Nanobody designs against Ribonuclease P protein component 2 from Candidatus Bathyarchaeota archaeon

Target, Ribonuclease P protein component 2 (possibly one domain of it): MSFSIFSDGVFNEKEVQDAVMESILQLYGLKGLSLIAPTLIEFDEKDQRGIIRCNHSYLRLMRASLAYVTSIRGSGASIIVKKVSGTIKSLKS
Binder, the starting nanobody: QVQLVESGGGLVQPGRSLRLSCAASGYNISTNWLAWYRQAPGKQRELVASISTSGRAPYADSVKGRFTISRDNGKNTVYLQMNSLKPEDTAVYYCNVILKGYWGQGTQVTVSS

A model of the two together, with the target as the first chain:
């Protein structure tokens, strides 16, 4: 799935990773993390956009975890899912 | 080329301790969450411990209080201190760079009298 960050702040990959990981753990714990099996394929700091992959059976949990994020590095932020697709090419169009 | 190499496994008696190490090369792990998984014969791989970039370390209930994950970014290495080992801890242990899909080949831990 492709996503954008909506915020007054600009964040690097580490900060986005930390926010996503903490959200998964708060909602679903270590067991949920293992089931979702997320991979951050890329993050573009300039455009504040990225691509994240997960186990398709747990896509709803991955989306909920992204939606649960309300701040990154102490700044108000939202992660907005733009597209859901099986191919990276389709996600970038 | 990214490589993760686990070491420190072995055969030990119940109640003893082992310390696993995972040395990374070809990738700087300092900005990633890290994990230890284990897989016993005939069972699904289980996440045992993870550690954040700032040192926060959540554990599976089955190992909480007995296992400690730690990292040394200067050595590009993650550790698992395993105390009070039980037969049910017998498994192949794998280190993992979370969100990047990098895995080691595993080290065998066998706890048996």

Every structure and every binding outcome described here was computed by a model, and none should be taken as a laboratory result. Residues are numbered sequentially along each chain as shown.

1. The first design changed isoleucine 98 to leucine in CDR3 of the nanobody. Ile98 packed against Met21, on a helix of the target. The edit was predicted to stabilize the complex, and it became part of the current lead. Leu98 still packed on target Met21 and also reached target Leu33, while binder Thr31 and Trp33 lost their backbone hydrogen bonds to target Gln17, and Trp33 its packing there. Leucine is the same size as isoleucine but branches differently, which probably let it touch a second apolar side chain.

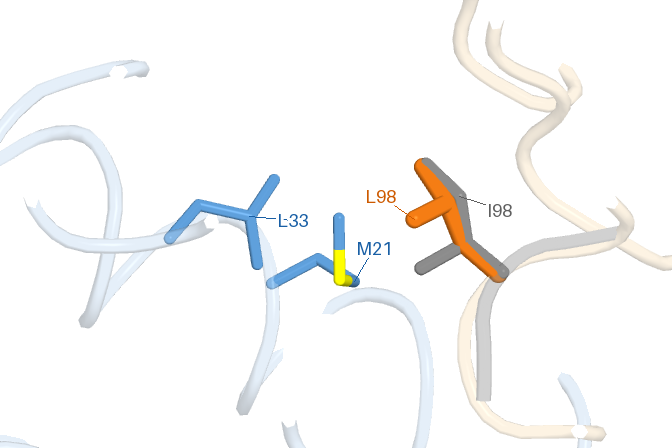
Isoleucine 98 to leucine, with the old side chain in gray, the new one in orange and target residues Met21 and Leu33 in blue. The close-ups each come from a single predicted structure, whose polar contacts are dashed; some don't hold up in repeat predictions, and the text doesn't count them.

2. The next design changed leucine 99 to valine, one position along in CDR3. In the current lead, Leu99 packed on target Gln17, Met21 and Pro38, and its backbone hydrogen-bonded with the backbone of Leu40 in a target strand. The design came out far behind in the prediction, and the edit was dropped. Val99 kept the backbone pairing and touched Thr39 and Leu40 but not Pro38, and the CDR1 contacts with Gln17 returned. The contacts alone do not explain so large a loss; the smaller side chain may have filled the site less well.

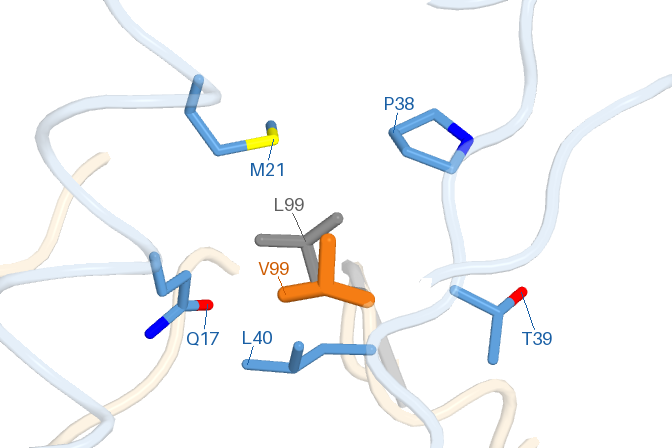
Leucine 99 to valine, beside target residues Gln17, Met21, Pro38, Thr39 and Leu40.

3. Two edits were made together: tyrosine 59 to arginine in CDR2 and lysine 100 to arginine in CDR3. Tyr59 made only marginal contact with target Leu30, whereas Lys100 formed a salt bridge with target Glu13. The pair was predicted to destabilize the complex strongly, so the current lead stood. Arg59 met Leu30 no better than tyrosine had, and Arg100 kept the salt bridge while its side chain added a hydrogen bond to the backbone of Leu40. Nothing in these contacts accounts for the loss, and the two edits cannot be separated.

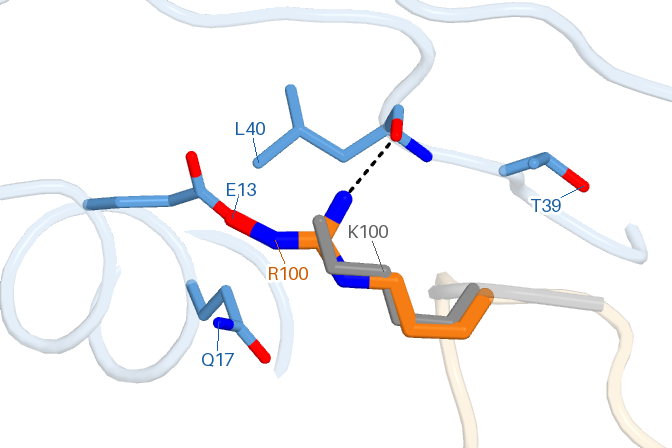
Lysine 100 to arginine, beside target residues Glu13, Gln17, Thr39 and Leu40.

4. This design joined serine 50 to valine and proline 58 to glycine, both in CDR2. Ser50 lay at the edge of target Leu30, and Pro58 packed on that same leucine. Together the edits were predicted to give tighter binding, and both were carried into the current lead. Val50 now packed on Leu30, while Gly58 had almost no contact with it. Thr31 and Trp33 regained their backbone hydrogen bonds to target Gln17, and Trp33 its packing there. An apolar side chain at position 50 suits a leucine, though the pair does not show which edit mattered.

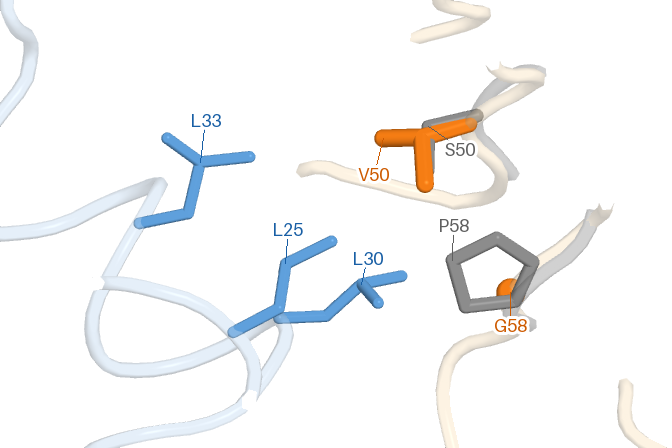
Serine 50 to valine and proline 58 to glycine, beside target residues Leu25, Leu30 and Leu33.

5. Threonine 53 to asparagine in CDR2 was combined with leucine 99 to glutamine in CDR3. Thr53 packed on target Lys14 and hydrogen-bonded to target Asp18; Leu99 packed on Gln17, Met21, Pro38 and Thr39 and paired with the backbone of Leu40. The design was predicted to bind far more weakly, and neither edit was kept. The model could not place the new side chains reliably, so their contacts cannot be described. Putting a polar side chain where leucine met apolar residues is a plausible cause, but the asparagine may have contributed.

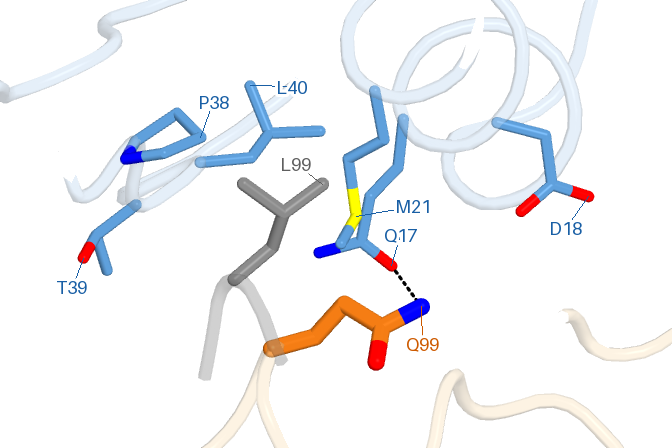
Leucine 99 to glutamine, beside target residues Gln17, Asp18, Met21, Pro38, Thr39 and Leu40.

6. A single edit changed arginine 56 to glutamine in CDR2. Arg56 formed a salt bridge with target Glu22. The prediction hardly moved, and the current lead was left as it was. Gln56 made no lasting contact with the target. Glutamine carries no charge, so the salt bridge was gone, yet its loss cost little, which suggests that it added little to the predicted binding.

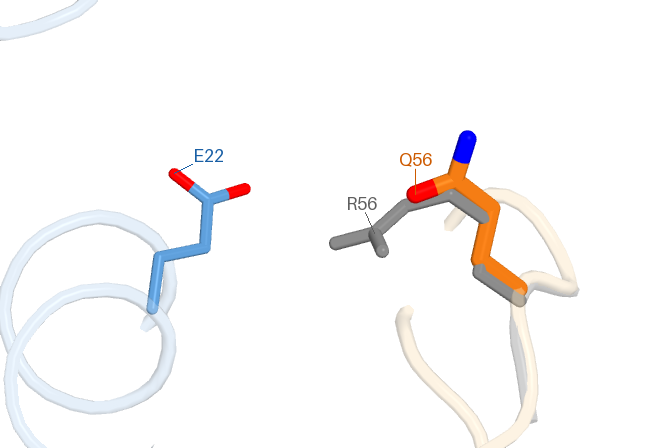
Arginine 56 to glutamine, beside target residue Glu22.

7. Leucine 99 to proline returned to the middle of CDR3, where Leu99 packed on target Gln17, Met21, Pro38 and Thr39 and shared a backbone hydrogen bond with Leu40. The edit was predicted to destabilize the complex severely and was not adopted. Pro99 touched only Gln17 and Thr39, and the pairing with Leu40 disappeared. Trp33 also lost its backbone hydrogen bond to Gln17 and its packing there. Proline is smaller and more rigid than leucine, which probably made it a poor substitute in this spot.

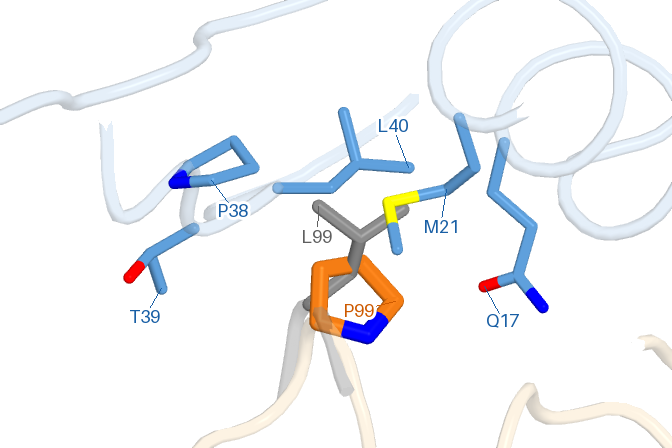
Leucine 99 to proline, beside target residues Gln17, Met21, Pro38, Thr39 and Leu40.

8. Here tryptophan 33 to tyrosine in CDR1 was paired with glycine 58 to arginine in CDR2. Trp33 packed on target Gln17, Met21, Glu22 and Leu25, hydrogen-bonded to Asp18, and made a backbone hydrogen bond to Gln17; Gly58 scarcely met Leu30. The design came out ahead in the prediction, and both edits joined the current lead. Tyr33 packed on Asp18, Met21, Glu22 and Leu25 and hydrogen-bonded to Glu22. Arg58 formed a salt bridge with Glu22 and packed on Leu25 and Leu30, while Arg56 gave up its own bridge to Glu22. Leu98 again reached Leu33. Arginine offers both a charge for the glutamate and a long chain for the leucines, a likely but unisolated source of the gain.

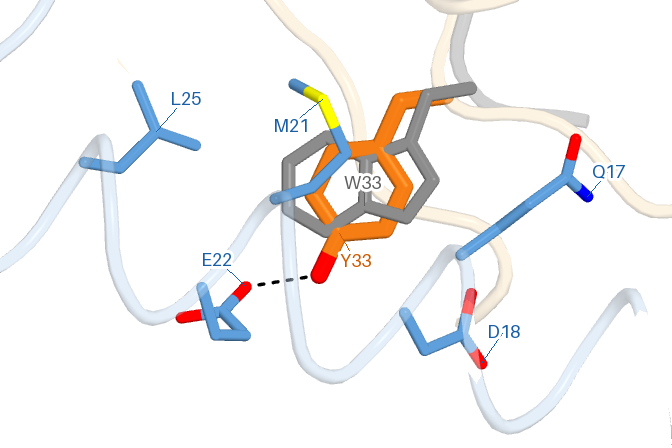
Tryptophan 33 to tyrosine, beside target residues Gln17, Asp18, Met21, Glu22 and Leu25.

9. The same two positions changed again, tyrosine 33 to asparagine and arginine 58 to asparagine. Tyr33 and Arg58 both engaged target Glu22 and Leu25, with Tyr33 also on Asp18 and Met21 and Arg58 also on Leu30. Predicted binding became far weaker, and the current lead was retained. Asn33 packed only on Met21 and Asn58 only on Leu30. Thr31 lost its backbone hydrogen bond to Gln17, and Leu98 its contact with Leu33. Asparagine is short and uncharged, so it probably could not replace either the aromatic ring or the arginine.

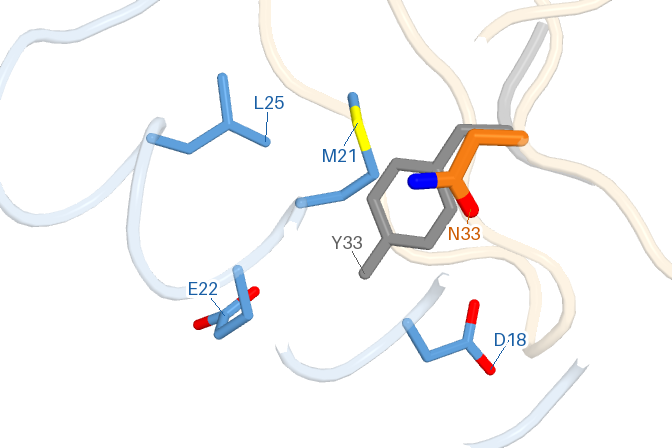
Tyrosine 33 to asparagine, beside target residues Asp18, Met21, Glu22 and Leu25.

10. Leucine 99 to alanine trimmed the CDR3 side chain that packed on target Gln17, Met21 and Pro38. The design fell far behind in the prediction and was set aside. Ala99 kept its backbone pairing with target Leu40 but packed only on Gln17, and neighboring Leu98 lost Leu33. Since the pairing survived, the likely problem was the missing apolar bulk.

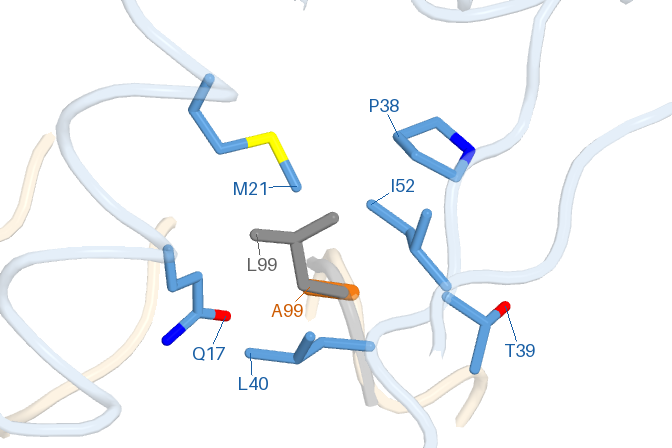
Leucine 99 to alanine, beside target residues Gln17, Met21, Pro38, Thr39, Leu40 and Ile52.

11. Asparagine 32 to aspartate altered a CDR1 residue that hydrogen-bonded to target Gln17. The edit was predicted to weaken binding, and asparagine stayed in the current lead. Asp32 still hydrogen-bonded to Gln17, and Lys100 gained a hydrogen bond to the same residue, so the contacts do not show the cost. One possible reason is the new negative charge, since this face of the target already carries Glu13, Asp18 and Glu22.

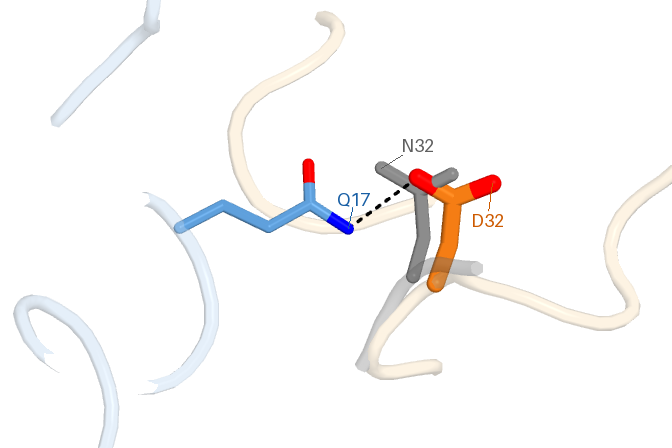
Asparagine 32 to aspartate, beside target residue Gln17.

12. Arginine 58 to tyrosine was made together with lysine 100 to asparagine. Arg58 bridged target Glu22 and packed on Leu25 and Leu30, and Lys100 bridged target Glu13. The complex was predicted to be strongly destabilized, and the current lead did not change. Tyr58 kept both leucines, but neither salt bridge remained; Asn100 hydrogen-bonded to Gln17 instead. Binder Tyr27, Thr31 and Asn32 gained hydrogen bonds to target Lys14, while Thr31 lost its backbone bond to Gln17 and Tyr33 lost its contacts with Glu22. Removing two positive charges that faced glutamates probably hurt, but the pair cannot divide the blame.

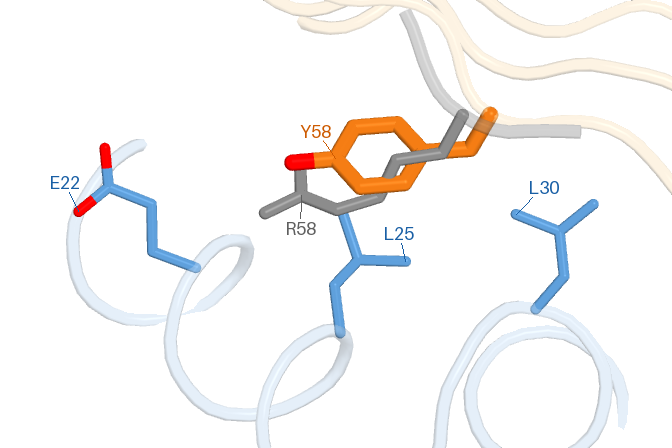
Arginine 58 to tyrosine, beside target residues Glu22, Leu25 and Leu30.

13. Leucine 99 to threonine tested a small, partly polar side chain where Leu99 packed on target Gln17, Met21 and Pro38 and paired with the backbone of Leu40. Once more the predicted binding was much weaker, and leucine was retained. Thr99 packed on Met21, Pro38 and Thr39, made a backbone hydrogen bond to Gln17, and used its side chain to hydrogen-bond to the backbone of Leu40. Leu98 lost Leu33. The added hydrogen bonds evidently did not make up for the loss, perhaps because threonine offers less apolar surface.

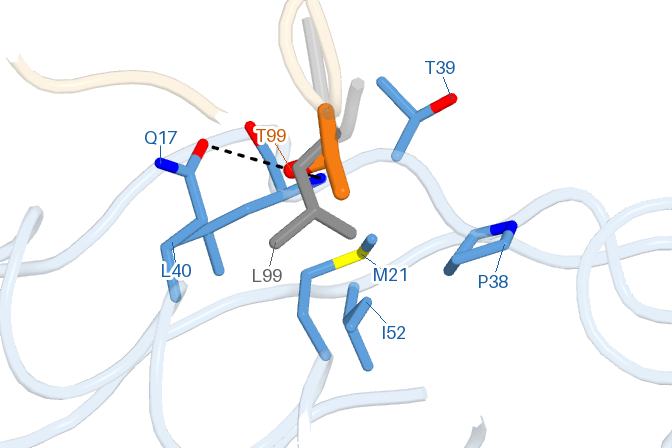
Leucine 99 to threonine, beside target residues Gln17, Met21, Pro38, Thr39, Leu40 and Ile52.

14. Valine 50 to isoleucine in CDR2 was coupled with lysine 100 to phenylalanine in CDR3. Val50 packed on target Leu30, and Lys100 held its salt bridge with target Glu13. The pair came out far behind in the prediction, leaving the current lead in place. Neither new side chain was positioned reliably, so no contacts can be compared. Phenylalanine has no charge to offer Glu13, a probable handicap, but the part played by isoleucine is unknown.

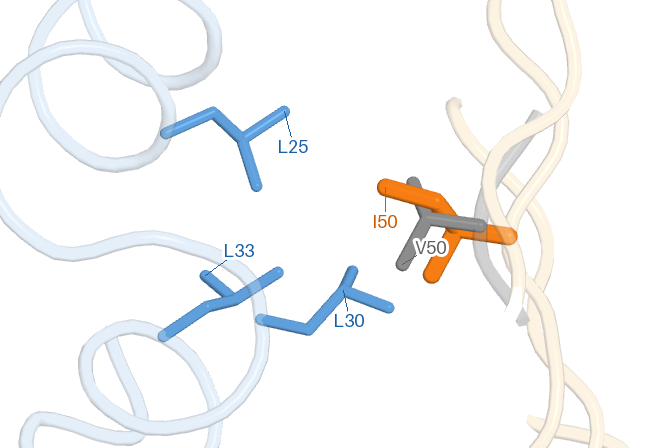
Valine 50 to isoleucine, beside target residues Leu25, Leu30 and Leu33.

15. Two CDR2 edits, serine 52 to lysine and tyrosine 59 to glutamine, were made at once. Ser52 had no lasting contact with the target, and Tyr59 only grazed Leu30. The design was predicted to bind far more weakly, and both edits were discarded. Lys52 formed a salt bridge with target Glu22, and the Arg58 side chain gained a hydrogen bond to the backbone of Leu25. Against that, Thr31 lost its backbone hydrogen bond to Gln17, Tyr33 its packing on Glu22, and framework Leu47 its packing on Ser34. These small losses hardly explain the result, and the responsible edit is unknown.

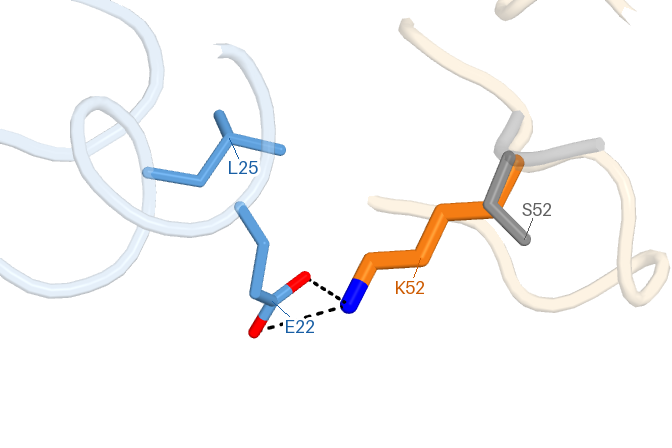
Serine 52 to lysine, beside target residues Glu22 and Leu25.

16. Tyrosine 33 to phenylalanine and arginine 58 to leucine removed two polar groups that met target Glu22, by a hydrogen bond and a salt bridge respectively. Both residues also packed on Leu25. The prediction came out level with the current lead, which was kept. Phe33 held all of tyrosine's packing, on Asp18, Met21, Glu22 and Leu25, and Leu58 still packed on Leu25 and Leu30. Arg56 resumed a salt bridge with Glu22, which may have helped offset the lost polar contacts.

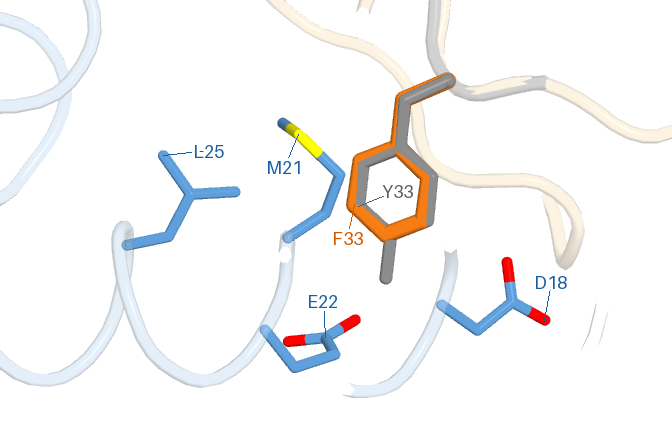
Tyrosine 33 to phenylalanine, beside target residues Asp18, Met21, Glu22 and Leu25.

17. Leucine 98 to phenylalanine enlarged the CDR3 side chain that packed on target Met21 and Leu33. It was predicted to destabilize the complex by a large margin, so leucine stayed. Phe98 touched the same two residues, and Leu99 gained Thr39 and Leu40, but Tyr33 lost Leu25. The contacts explain little of this; the bulkier ring may simply have fitted less well.

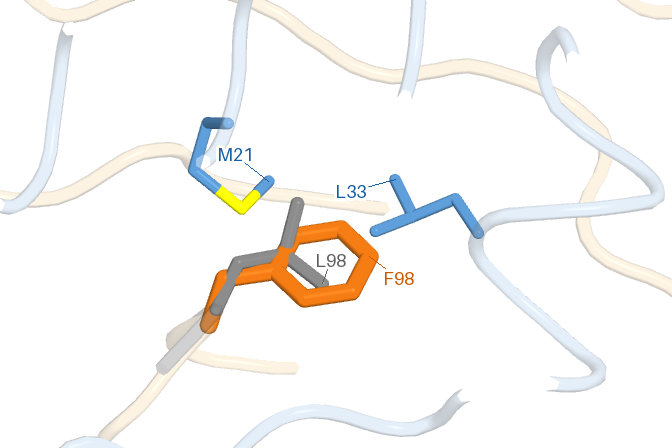
Leucine 98 to phenylalanine, beside target residues Met21 and Leu33.

18. Asparagine 32 to glutamine was combined with arginine 56 to serine. Asn32 hydrogen-bonded to target Gln17, and Arg56 now had only slight contact with target Glu22. The pair was predicted to bind more weakly, and the current lead remained. Gln32 kept the hydrogen bond and Lys100 gained one to Gln17, but Thr31 lost its backbone bond there, and Ser56 made no lasting contact. Glutamine is longer than asparagine and may have disturbed CDR1, although the serine edit could also have contributed.

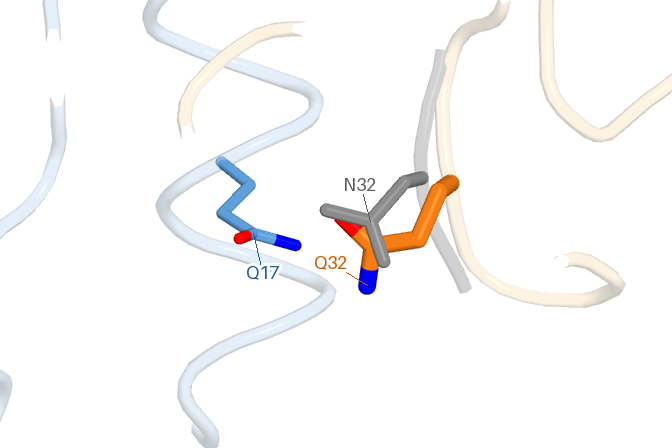
Asparagine 32 to glutamine, beside target residue Gln17.

The best design overall was therefore the lead established by design 8. It carried tyrosine 33, valine 50, arginine 58 and leucine 98, and was predicted to bind far more tightly than the starting nanobody.

Best design: QVQLVESGGGLVQPGRSLRLSCAASGYNISTNYLAWYRQAPGKQRELVAVISTSGRARYADSVKGRFTISRDNGKNTVYLQMNSLKPEDTAVYYCNVLLKGYWGQGTQVTVSS

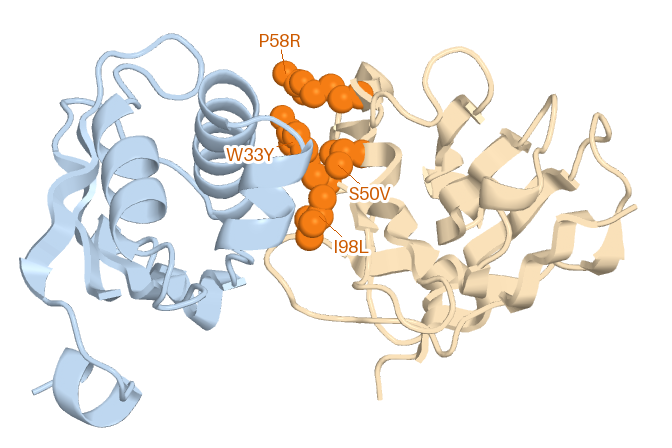
The whole complex of the best design, with the target in pale blue, the binder in pale orange and the side chains that differ from the start as orange spheres.

What this target appears to want is an apolar core with charges placed around it. The clearest preference was for leucine at binder position 99, against Gln17, Met21 and Pro38: valine, alanine, threonine and proline each did far worse alone, as did glutamine alongside another edit. Smaller, polar or rigid replacements are best avoided there. At position 98, against Met21 and Leu33, the predictions favored leucine over both isoleucine and the larger phenylalanine.

Position 33 seems to need an aromatic side chain against Met21, Glu22 and Leu25. Tyrosine and phenylalanine both appeared in strong designs, while asparagine appeared in a poor one, always with a change at position 58. That position favored a side chain long enough to pack on Leu25 and Leu30. Arginine adds a bridge to Glu22, but leucine came out level when paired with phenylalanine 33, so the charge may not be essential. Valine at position 50 suits Leu30, though it was never tested alone.

Lysine 100, facing Glu13, is best left alone, since every design that changed it was much worse, even with arginine, though always with a second edit. Tyrosine 59 calls for the same caution for the same reason. Asparagine 32 was favored over aspartate, and probably over glutamine. Position 56 is more forgiving, as glutamine there changed little. Extra polar contacts did not reliably improve the predictions, so a new hydrogen bond or salt bridge should not be bought at the expense of the apolar core.